# A nanobody against a Paenibacillus AbfB domain

The target is an AbfB domain-containing protein from Paenibacillus, and the sequence used may represent just one of its domains.

Target sequence: MDANVSPVLDSQFRVVPGLASSTGISLESVNYPGYFLKRNSSNKIVLEAYADTAAYKGDATFLSSPGWADSSKISLQSYSQTGYYIRHYDYVLQLDTINASSSSTVRSDATFGRTNF

Starting nanobody: QVQLVESGGGLVQAGGSLRLSCAASRSISTFLIMGWYRQAPGKQRELVADIFGNGVTVYADSVKGRFTIARDNAKNTAYLQMNSLKPEDTAVYYCNALYFGSPLEELWGQGTQVTVSS

In silico complex, binder last:
């Protein structure tokens, strides 16, 4: 992914019904309509143009889950990779496995406020 | 535009049960969180129960084992089953949801009174 197109650095995202499941969410770029945050093959979260495939839709869908560092907040579980969650790492977003044995830093990095995605 | 309407509150004797309903004016399959908060006079509003998009539930310690939250997407309704009610459960109960909007919105119902008499 080109760092200049990093979704974390560019703009706000619009939360929409999940492309693969209406009980989840997808994150559409405000600046690039029709582009969604999705996982890539290296488990980084990248911004890519919509593709009408089950693979794209699954990789672009996330399920809300209680926050790993604060259950009153939100973590985002991958629809396509059960047990994987979006977290901050080194200025980017990626998917990692997270469970009760994960460090407090990892759990905090995967915990988002209710309105700050 | 999206409305949450609570029902099922009332007066009940200690040890009794009530089931609260929260009907949404739009499909709840797009809600990230649905839940219940309560506020007793002179106290801060507190979380009672949440249900998340992945189906995981979170309960306040004071209600665990007695209350159960569920959602029925076909009826656009969330339910709070309250068993073994105690006088300290007396409060106004508010339905709460985090709804897909532009921007993302936190929604609150008008509240329903639950009174548990000894």
């Amino acid at each position: 992914m080109d760092a200049n197109v990093s979704p974390v650095l560019d703009s706000q995202f619009r939360v929409v019904p999940g492309l693969a499941s209406s009980t989840g969410i997808s994150l559409e770029s405000v600046n690039y309509p029709g582009y969604f945050l999705k996982r890539n093959s290296s488990n980084k979260i990248v911004l890519e143009a919509y593709a009408d495939t089950a693979a794209y839709k699954g990789d672009a869908t996330f399920l809300s889950s209680p926050g790993w560092a604060d259950s009153s907040k939100i973590s985002l579980q991958s629809y396509s990779q059960t047990g994987y969650y979006i977290r901050h790492y080194d200025y980017v977003l990626q998917l990692d496995t997270i469970n009760a044995s994960s460090s407090s830093t990892v759990r905090s990095d995967a915990t988002f406020g209710r309105t700050n995605f | 535009q999206v409305q949450l309407v609570e029902s099922g509150g009332g007066l009940v004797q200690a040890g009794g049960s009530l089931r609260l309903s929260c009907a949404a004016s739009r499909s709840i399959s797009t809600f990230l969180i649905m839940g219940w908060y309560r506020q007793a006079p002179g106290k801060q509003r507190e979380l009672v129960a949440d249900i998340f998009g992945n189906g995981v539930t979170v309960y306040a310690d004071s209600v665990k084992g007695r209350f159960t939250i569920a959602r029925d997407n076909a009826k656009n309704t969330a339910y709070l089953q309250m068993n073994s009610l105690k006088p300290e459960d007396t409060a106004v109960y508010y339905c709460n949801a985090l709804y897909f909007g532009s921007p993302l919105e936190e929604l609150w119902g008008q509240g329903t009174q639950v009174t548990v008499s000894s």

The site spans the target's strand residues Phe13 to Pro17, Ile25, Leu63 to Pro66, Ile74 and Gln77. It also includes loop residues such as Ser22, Thr23, Ser71 and Phe117, and the helical Arg114. Numbering runs sequentially along each chain and follows no antibody scheme.

All structures and binding changes here come from computation, with no laboratory measurement. Each trial makes one or more swaps in the parent, the best design so far, and is compared with it.

## The binder's CDR loops on the target's face

What does p.Ser102Asn do in CDR3? It is expected to leave affinity about unchanged, so the parent stays. The binder's Ser102 only grazes the target's Arg14, whereas the longer asparagine rests against it. That closer contact brings no evident benefit.

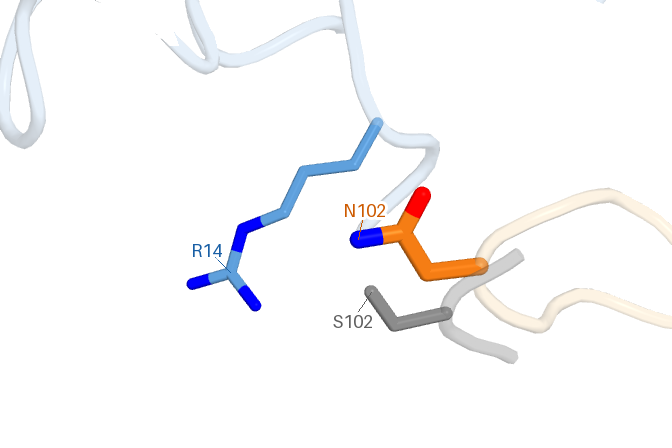
The p.Ser102Asn swap beside Arg14, with the old side chain gray, the new one orange and the target's residues blue. These views use one predicted model apiece and draw its polar contacts as dashes; some don't hold up in repeat predictions, and the text doesn't count them.

How does p.Phe52Tyr fare in CDR2? It is expected to reduce affinity and is dropped. The binder's Phe52 lies against the target's Ser64, Ser65 and Pro66, and aromatic rings make good partners for proline. Tyrosine adds only a hydroxyl, yet the variant cannot be placed reliably on the target, which suggests little tolerance for a longer, more polar ring.

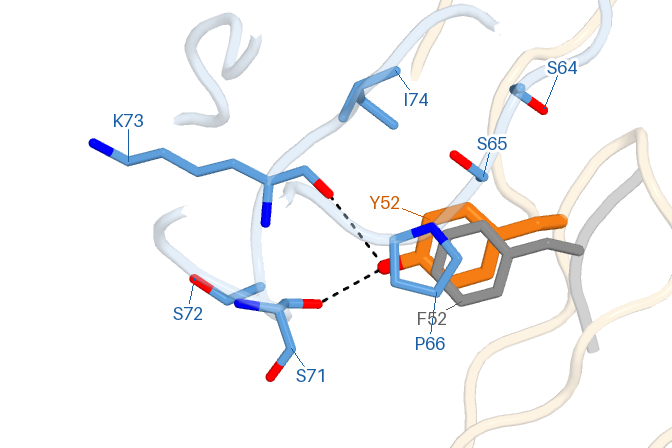
The p.Phe52Tyr swap near the target's Ser64, Ser65 and Pro66.

What follows from p.Thr30Ile/p.Ser102Thr? Together these swaps are expected to reduce affinity, and neither is kept. In the parent, CDR1's Thr30 sits against the target's Pro17, while Ser102 brushes Arg14. Both replacements add bulk, and isoleucine also removes a hydroxyl. The variant's placement is uncertain, and neither swap can be singled out.

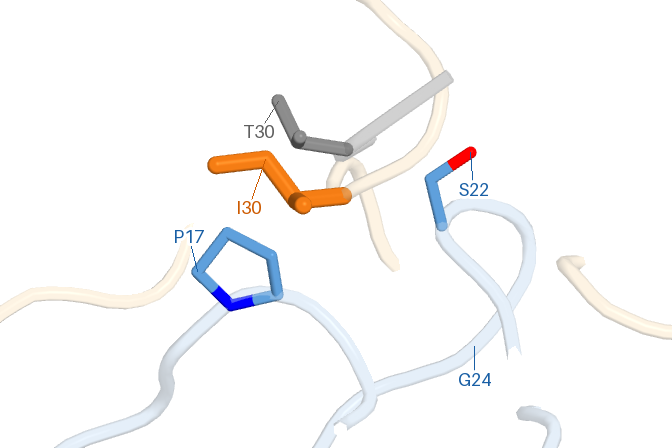
The p.Thr30Ile swap near the target's Pro17, Ser22 and Gly24.

What is the effect of p.Leu32Phe in CDR1? Affinity is expected to fall, so leucine stays. The binder's Leu32 nestles against the target's Ile25, Ser64 and Phe117, and hydrogen-bonds to Ser64 through its backbone. Phenylalanine is also hydrophobic but yields no dependable binding mode, perhaps because a flat ring fits poorly where a branched chain sits.

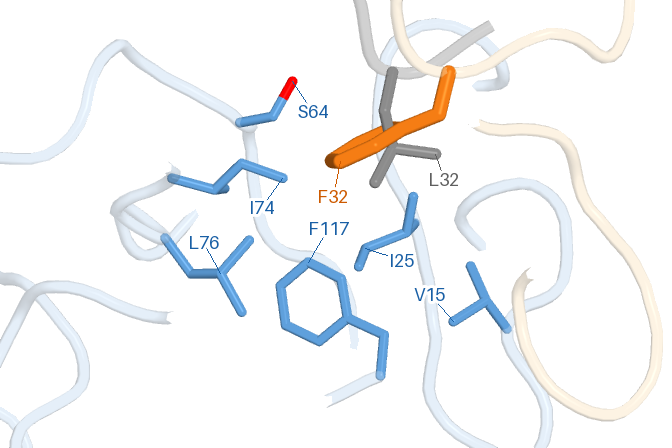
The p.Leu32Phe swap among the target's Ile25, Ser64, Ile74 and Phe117.

## Beside the target's Val15 and Pro66

How does CDR3 respond to p.Phe100Thr? This swap is expected to enhance affinity, and the variant becomes the parent. The binder's Phe100 contacts the target's Val15 and Ile25, while threonine touches only Val15. The gain therefore comes with less hydrophobic contact. A smaller side chain may let the loop settle more comfortably along this strand.

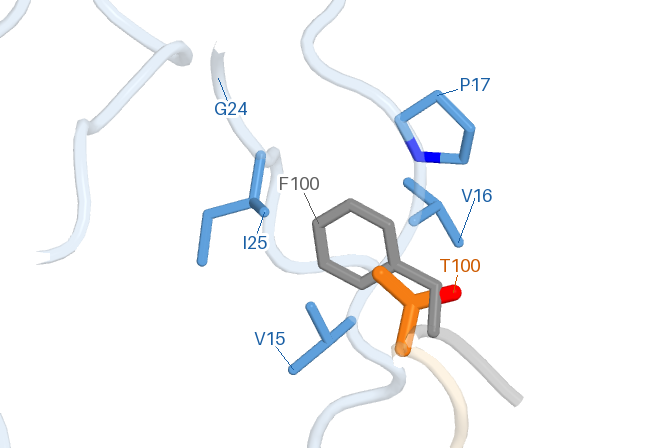
The p.Phe100Thr swap near the target's Val15, Val16 and Ile25.

What does p.Phe52Tyr do with Thr100 in place? A large reduction in affinity is expected, and the parent stands. Phe52 still covers the target's Ser64 to Pro66, and the tyrosine variant again finds no reliable placement. The change in CDR3 does not appear to make the hydroxyl any more welcome.

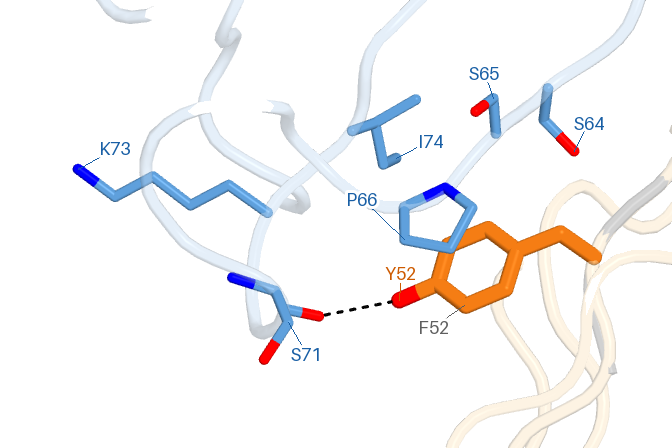
The p.Phe52Tyr swap with the target's Ser64, Ser65, Pro66 and Ser71.

## CDR1 and CDR2 around the target's Ser64

What comes of p.Phe31Asn/p.Asn54Ser? The pair is expected to enhance affinity, and both swaps carry forward. In CDR1, Phe31 has no consistent contact with the target, and Asn31 only skims Ser64.

In CDR2, the binder's Asn54 rests against the target's Leu63 and Ser65. Serine gives up that packing but preserves the backbone pairing with Ser64 and the hydrogen bond to Ser65, and adds a bond to Ser64's backbone. This trial alone cannot say which swap helps.

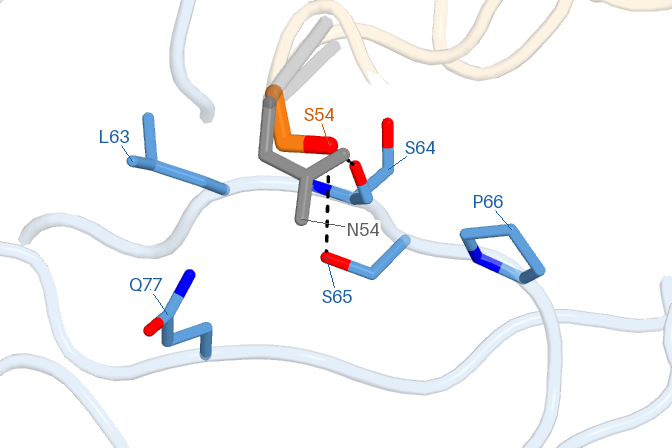
The p.Asn54Ser swap near the target's Leu63, Ser64, Ser65 and Gln77.

Where does p.Leu32Gln lead? It is expected to reduce affinity sharply and is discarded. In this parent, Leu32 touches the target's Ile25, Ser64, Ile74 and Phe117, a largely nonpolar patch. The glutamine variant has no trustworthy placement, plausibly because an amide would shed water here without finding enough hydrogen-bond partners.

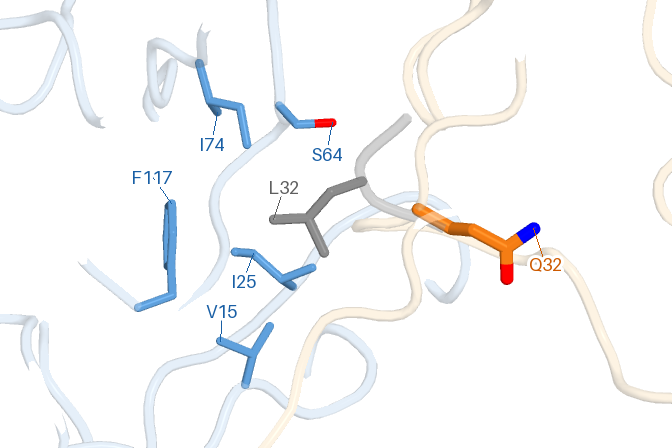
The p.Leu32Gln variant overlaid on the parent's pose, near the target's Ile25, Ile74 and Phe117.

How do p.Leu32Tyr/p.Ile33Asn fare together? Affinity is expected to drop steeply, so the parent remains. Leu32 occupies that same patch, and the binder's Ile33 leans on the target's Ile74. The swaps put polar groups at both hydrophobic contacts and enlarge one side chain. No clear binding mode emerges, and either swap could be responsible.

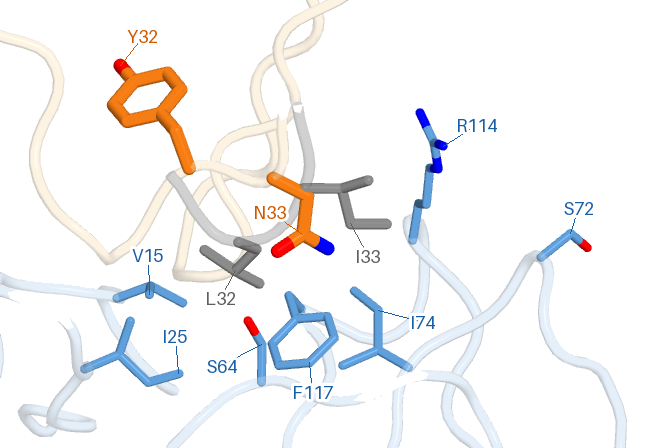
The p.Leu32Tyr/p.Ile33Asn variant overlaid on the parent's pose, near the target's Ile25, Ile74 and Phe117.

What happens with p.Ser54Asn? Returning to asparagine is expected to enhance affinity, making this the parent. Serine's extra bond to the backbone of the target's Ser64 goes, but the longer amide lies against Leu63 and Ser65 and hydrogen-bonds to Ser65 and Gln77. Its reach probably suits this spot. Elsewhere, the binder's Ser29 gains contact with the target's Ser22, and Gly53 pairs backbones with Ser64.

This design differs from the parent that first carried Thr100 only by p.Phe31Asn, so that swap earns credit for the gain between them. Its faint contact does not explain why.

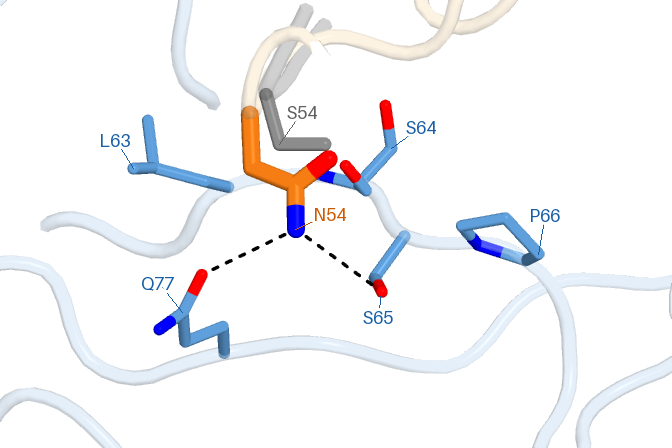
The p.Ser54Asn swap beside the target's Leu63, Ser65 and Gln77.

What results from p.Leu32Phe/p.Phe52Tyr? The combination is expected to reduce affinity greatly and is set aside. The parent's Leu32 meets the target's Ile25 and Ser64, while Phe52 spans Ser64 to Pro66. With both enlarged, the complex cannot be modelled with confidence, in line with each swap's earlier showing alone.

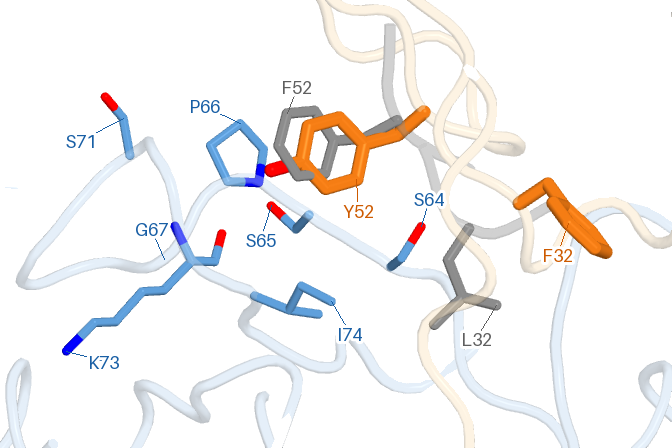
The p.Leu32Phe/p.Phe52Tyr variant overlaid on the parent's pose, near the target's Ser64, Ser65, Pro66 and Ile74.

## Along the target's Val15 and Ser64 strands

What does p.Phe52Tyr/p.Thr100Ile bring? A much lower affinity is expected, and neither swap stays. Tyr52 keeps phenylalanine's contacts and adds hydrogen bonds to the target's Arg114 and the backbone of Ser71. Where Thr100 touches Val15 and Val16, isoleucine also reaches Pro17 and Ile25.

The binder's Ile33 gains contact with Arg114, and Asp50 forms a salt bridge to it. However, its Ser29, Thr30 and Val58 lose their packing against Ser22, Pro17 and Ser71, respectively. The new contacts may come at the price of a shifted fit.

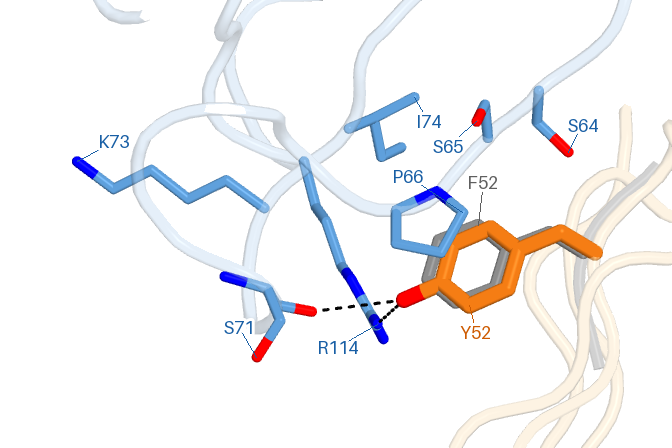
The p.Phe52Tyr swap near the target's Pro66, Ser71 and Arg114.

How does CDR2 take p.Phe52Tyr/p.Gly53Ser? These swaps are expected to reduce affinity markedly, leaving the parent in place. Tyr52 keeps the ring's contacts and bonds to the backbone of the target's Ser71. Ser53 adds side-chain hydrogen bonds to Thr23 and Ser64, but loses glycine's backbone pairing with Ser64. The binder's Asn54 also lets go of Gln77, and Ser29 and Thr30 no longer rest on Ser22 and Pro17. The added hydroxyls seem to unsettle their neighbors.

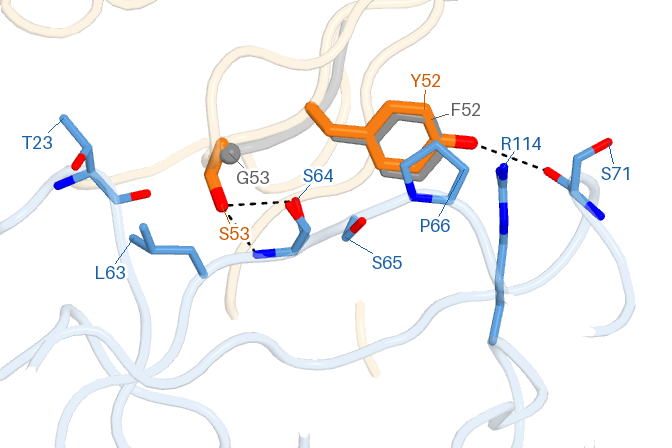
The p.Phe52Tyr/p.Gly53Ser swaps near the target's Thr23, Ser64, Pro66 and Ser71.

What does p.Gly53Ser do alone? It is expected to reduce affinity, so glycine remains. Here serine preserves glycine's backbone bonds with the target's Ser64, and adds bonds to that residue and to the backbone of Thr23. Yet the binder's Ser29 again loses contact with Ser22. Even a small side chain may wedge this part of the interface apart.

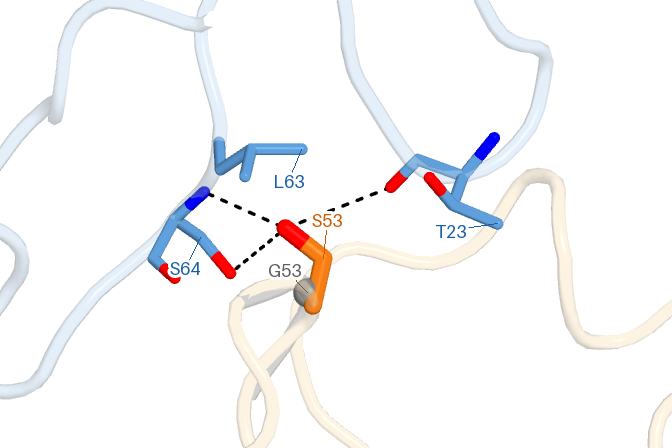
The p.Gly53Ser swap beside the target's Thr23, Leu63 and Ser64.

And what of p.Thr100Ile by itself? Affinity is expected to fall substantially, and threonine is retained. Isoleucine again extends beyond the target's Val15 and Val16 to Pro17 and Ile25, while the binder's Ile33 and Asp50 engage Arg114. Meanwhile, CDR1's Ser29, Thr30 and Leu32 lose their packing against Ser22, Pro17 and Ser64. Both isoleucine and the original phenylalanine reach Ile25 and trail threonine, suggesting that hydrophobic bulk here hinders the overall fit.

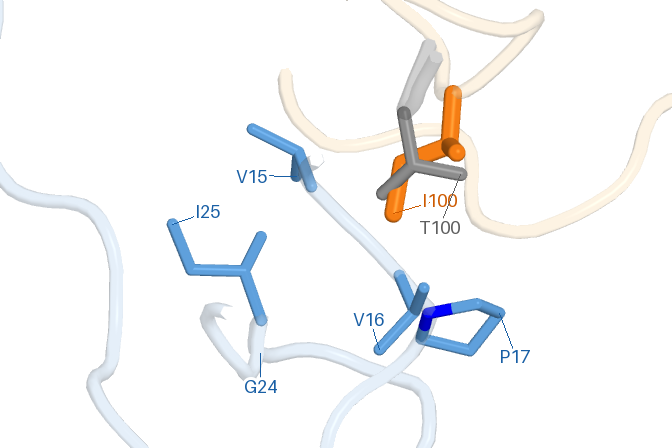
The p.Thr100Ile swap near the target's Val15, Val16, Pro17 and Ile25.

What is the outcome of p.Leu32Phe/p.Gly53Ser? The pair is expected to reduce affinity severely and is not adopted. In the parent, both Leu32 and Gly53 hydrogen-bond to the target's Ser64 through their backbones. Enlarging both may crowd that residue, though the variant's placement is too uncertain to show this.

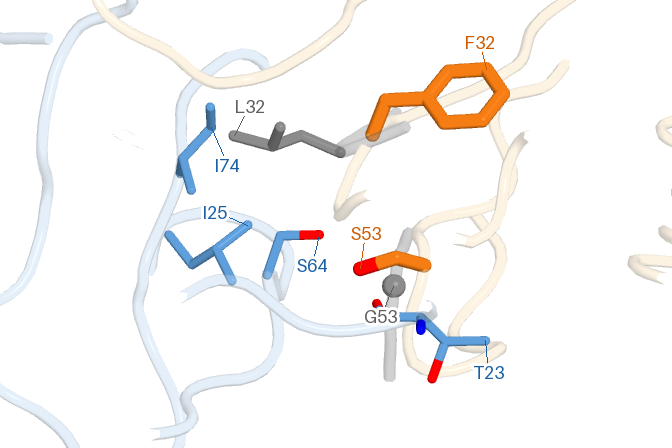
The p.Leu32Phe/p.Gly53Ser variant overlaid on the parent's pose, near the target's Thr23, Ile25 and Ser64.

## The interface as a whole

The best design carries p.Phe31Asn/p.Phe100Thr, with position 54 back at its original asparagine. It is expected to bind far more tightly than the start, although its modelled interface is only moderately confident.

Final nanobody: QVQLVESGGGLVQAGGSLRLSCAASRSISTNLIMGWYRQAPGKQRELVADIFGNGVTVYADSVKGRFTIARDNAKNTAYLQMNSLKPEDTAVYYCNALYTGSPLEELWGQGTQVTVSS

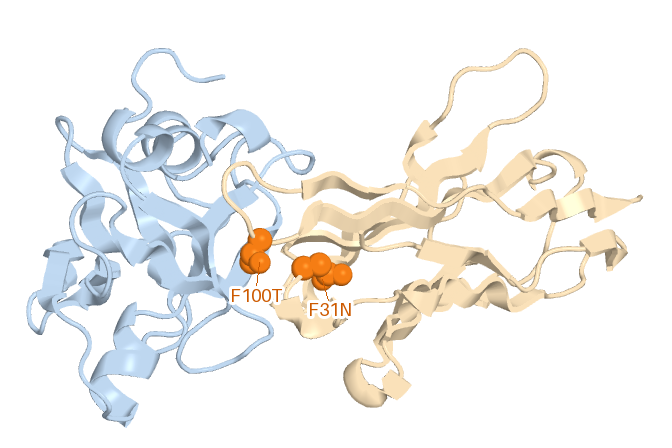
The final complex, with the target pale blue, the binder pale orange and side chains that differ from the start as orange spheres.

The predictions favor a close fit around the target's Ser64 to Pro66. The binder needs an unsubstituted phenyl ring at 52, glycine at 53, and asparagine at 54 to reach Ser65 and Gln77. Its Val56 and Val58, never varied, add nonpolar contact with Pro66.

In CDR1, they favor the branched, aliphatic Leu32 against the target's Ile25, and asparagine over phenylalanine at 31. Ile33 rests on Ile74, while Ser29 and Thr30 hold the edge near Pro17, Ser22 and Thr23.

In CDR3, the preference is for a small threonine at 100 beside the target's Val15 and Val16. With it in place, the binder's Gly101 pairs backbones with Val15, and Leu104 touches Val15 and Phe117. Leu98 lies against Arg114, which forms a salt bridge with the binder's Glu106. Position 102 accepts serine or asparagine.

The predictions argue against aromatic or polar replacements at 32, tyrosine at 52, serine at 53 and larger hydrophobic side chains at 100. On this target, extra local contacts are not expected to help when they cost CDR1 its hold near Ser22 and Pro17.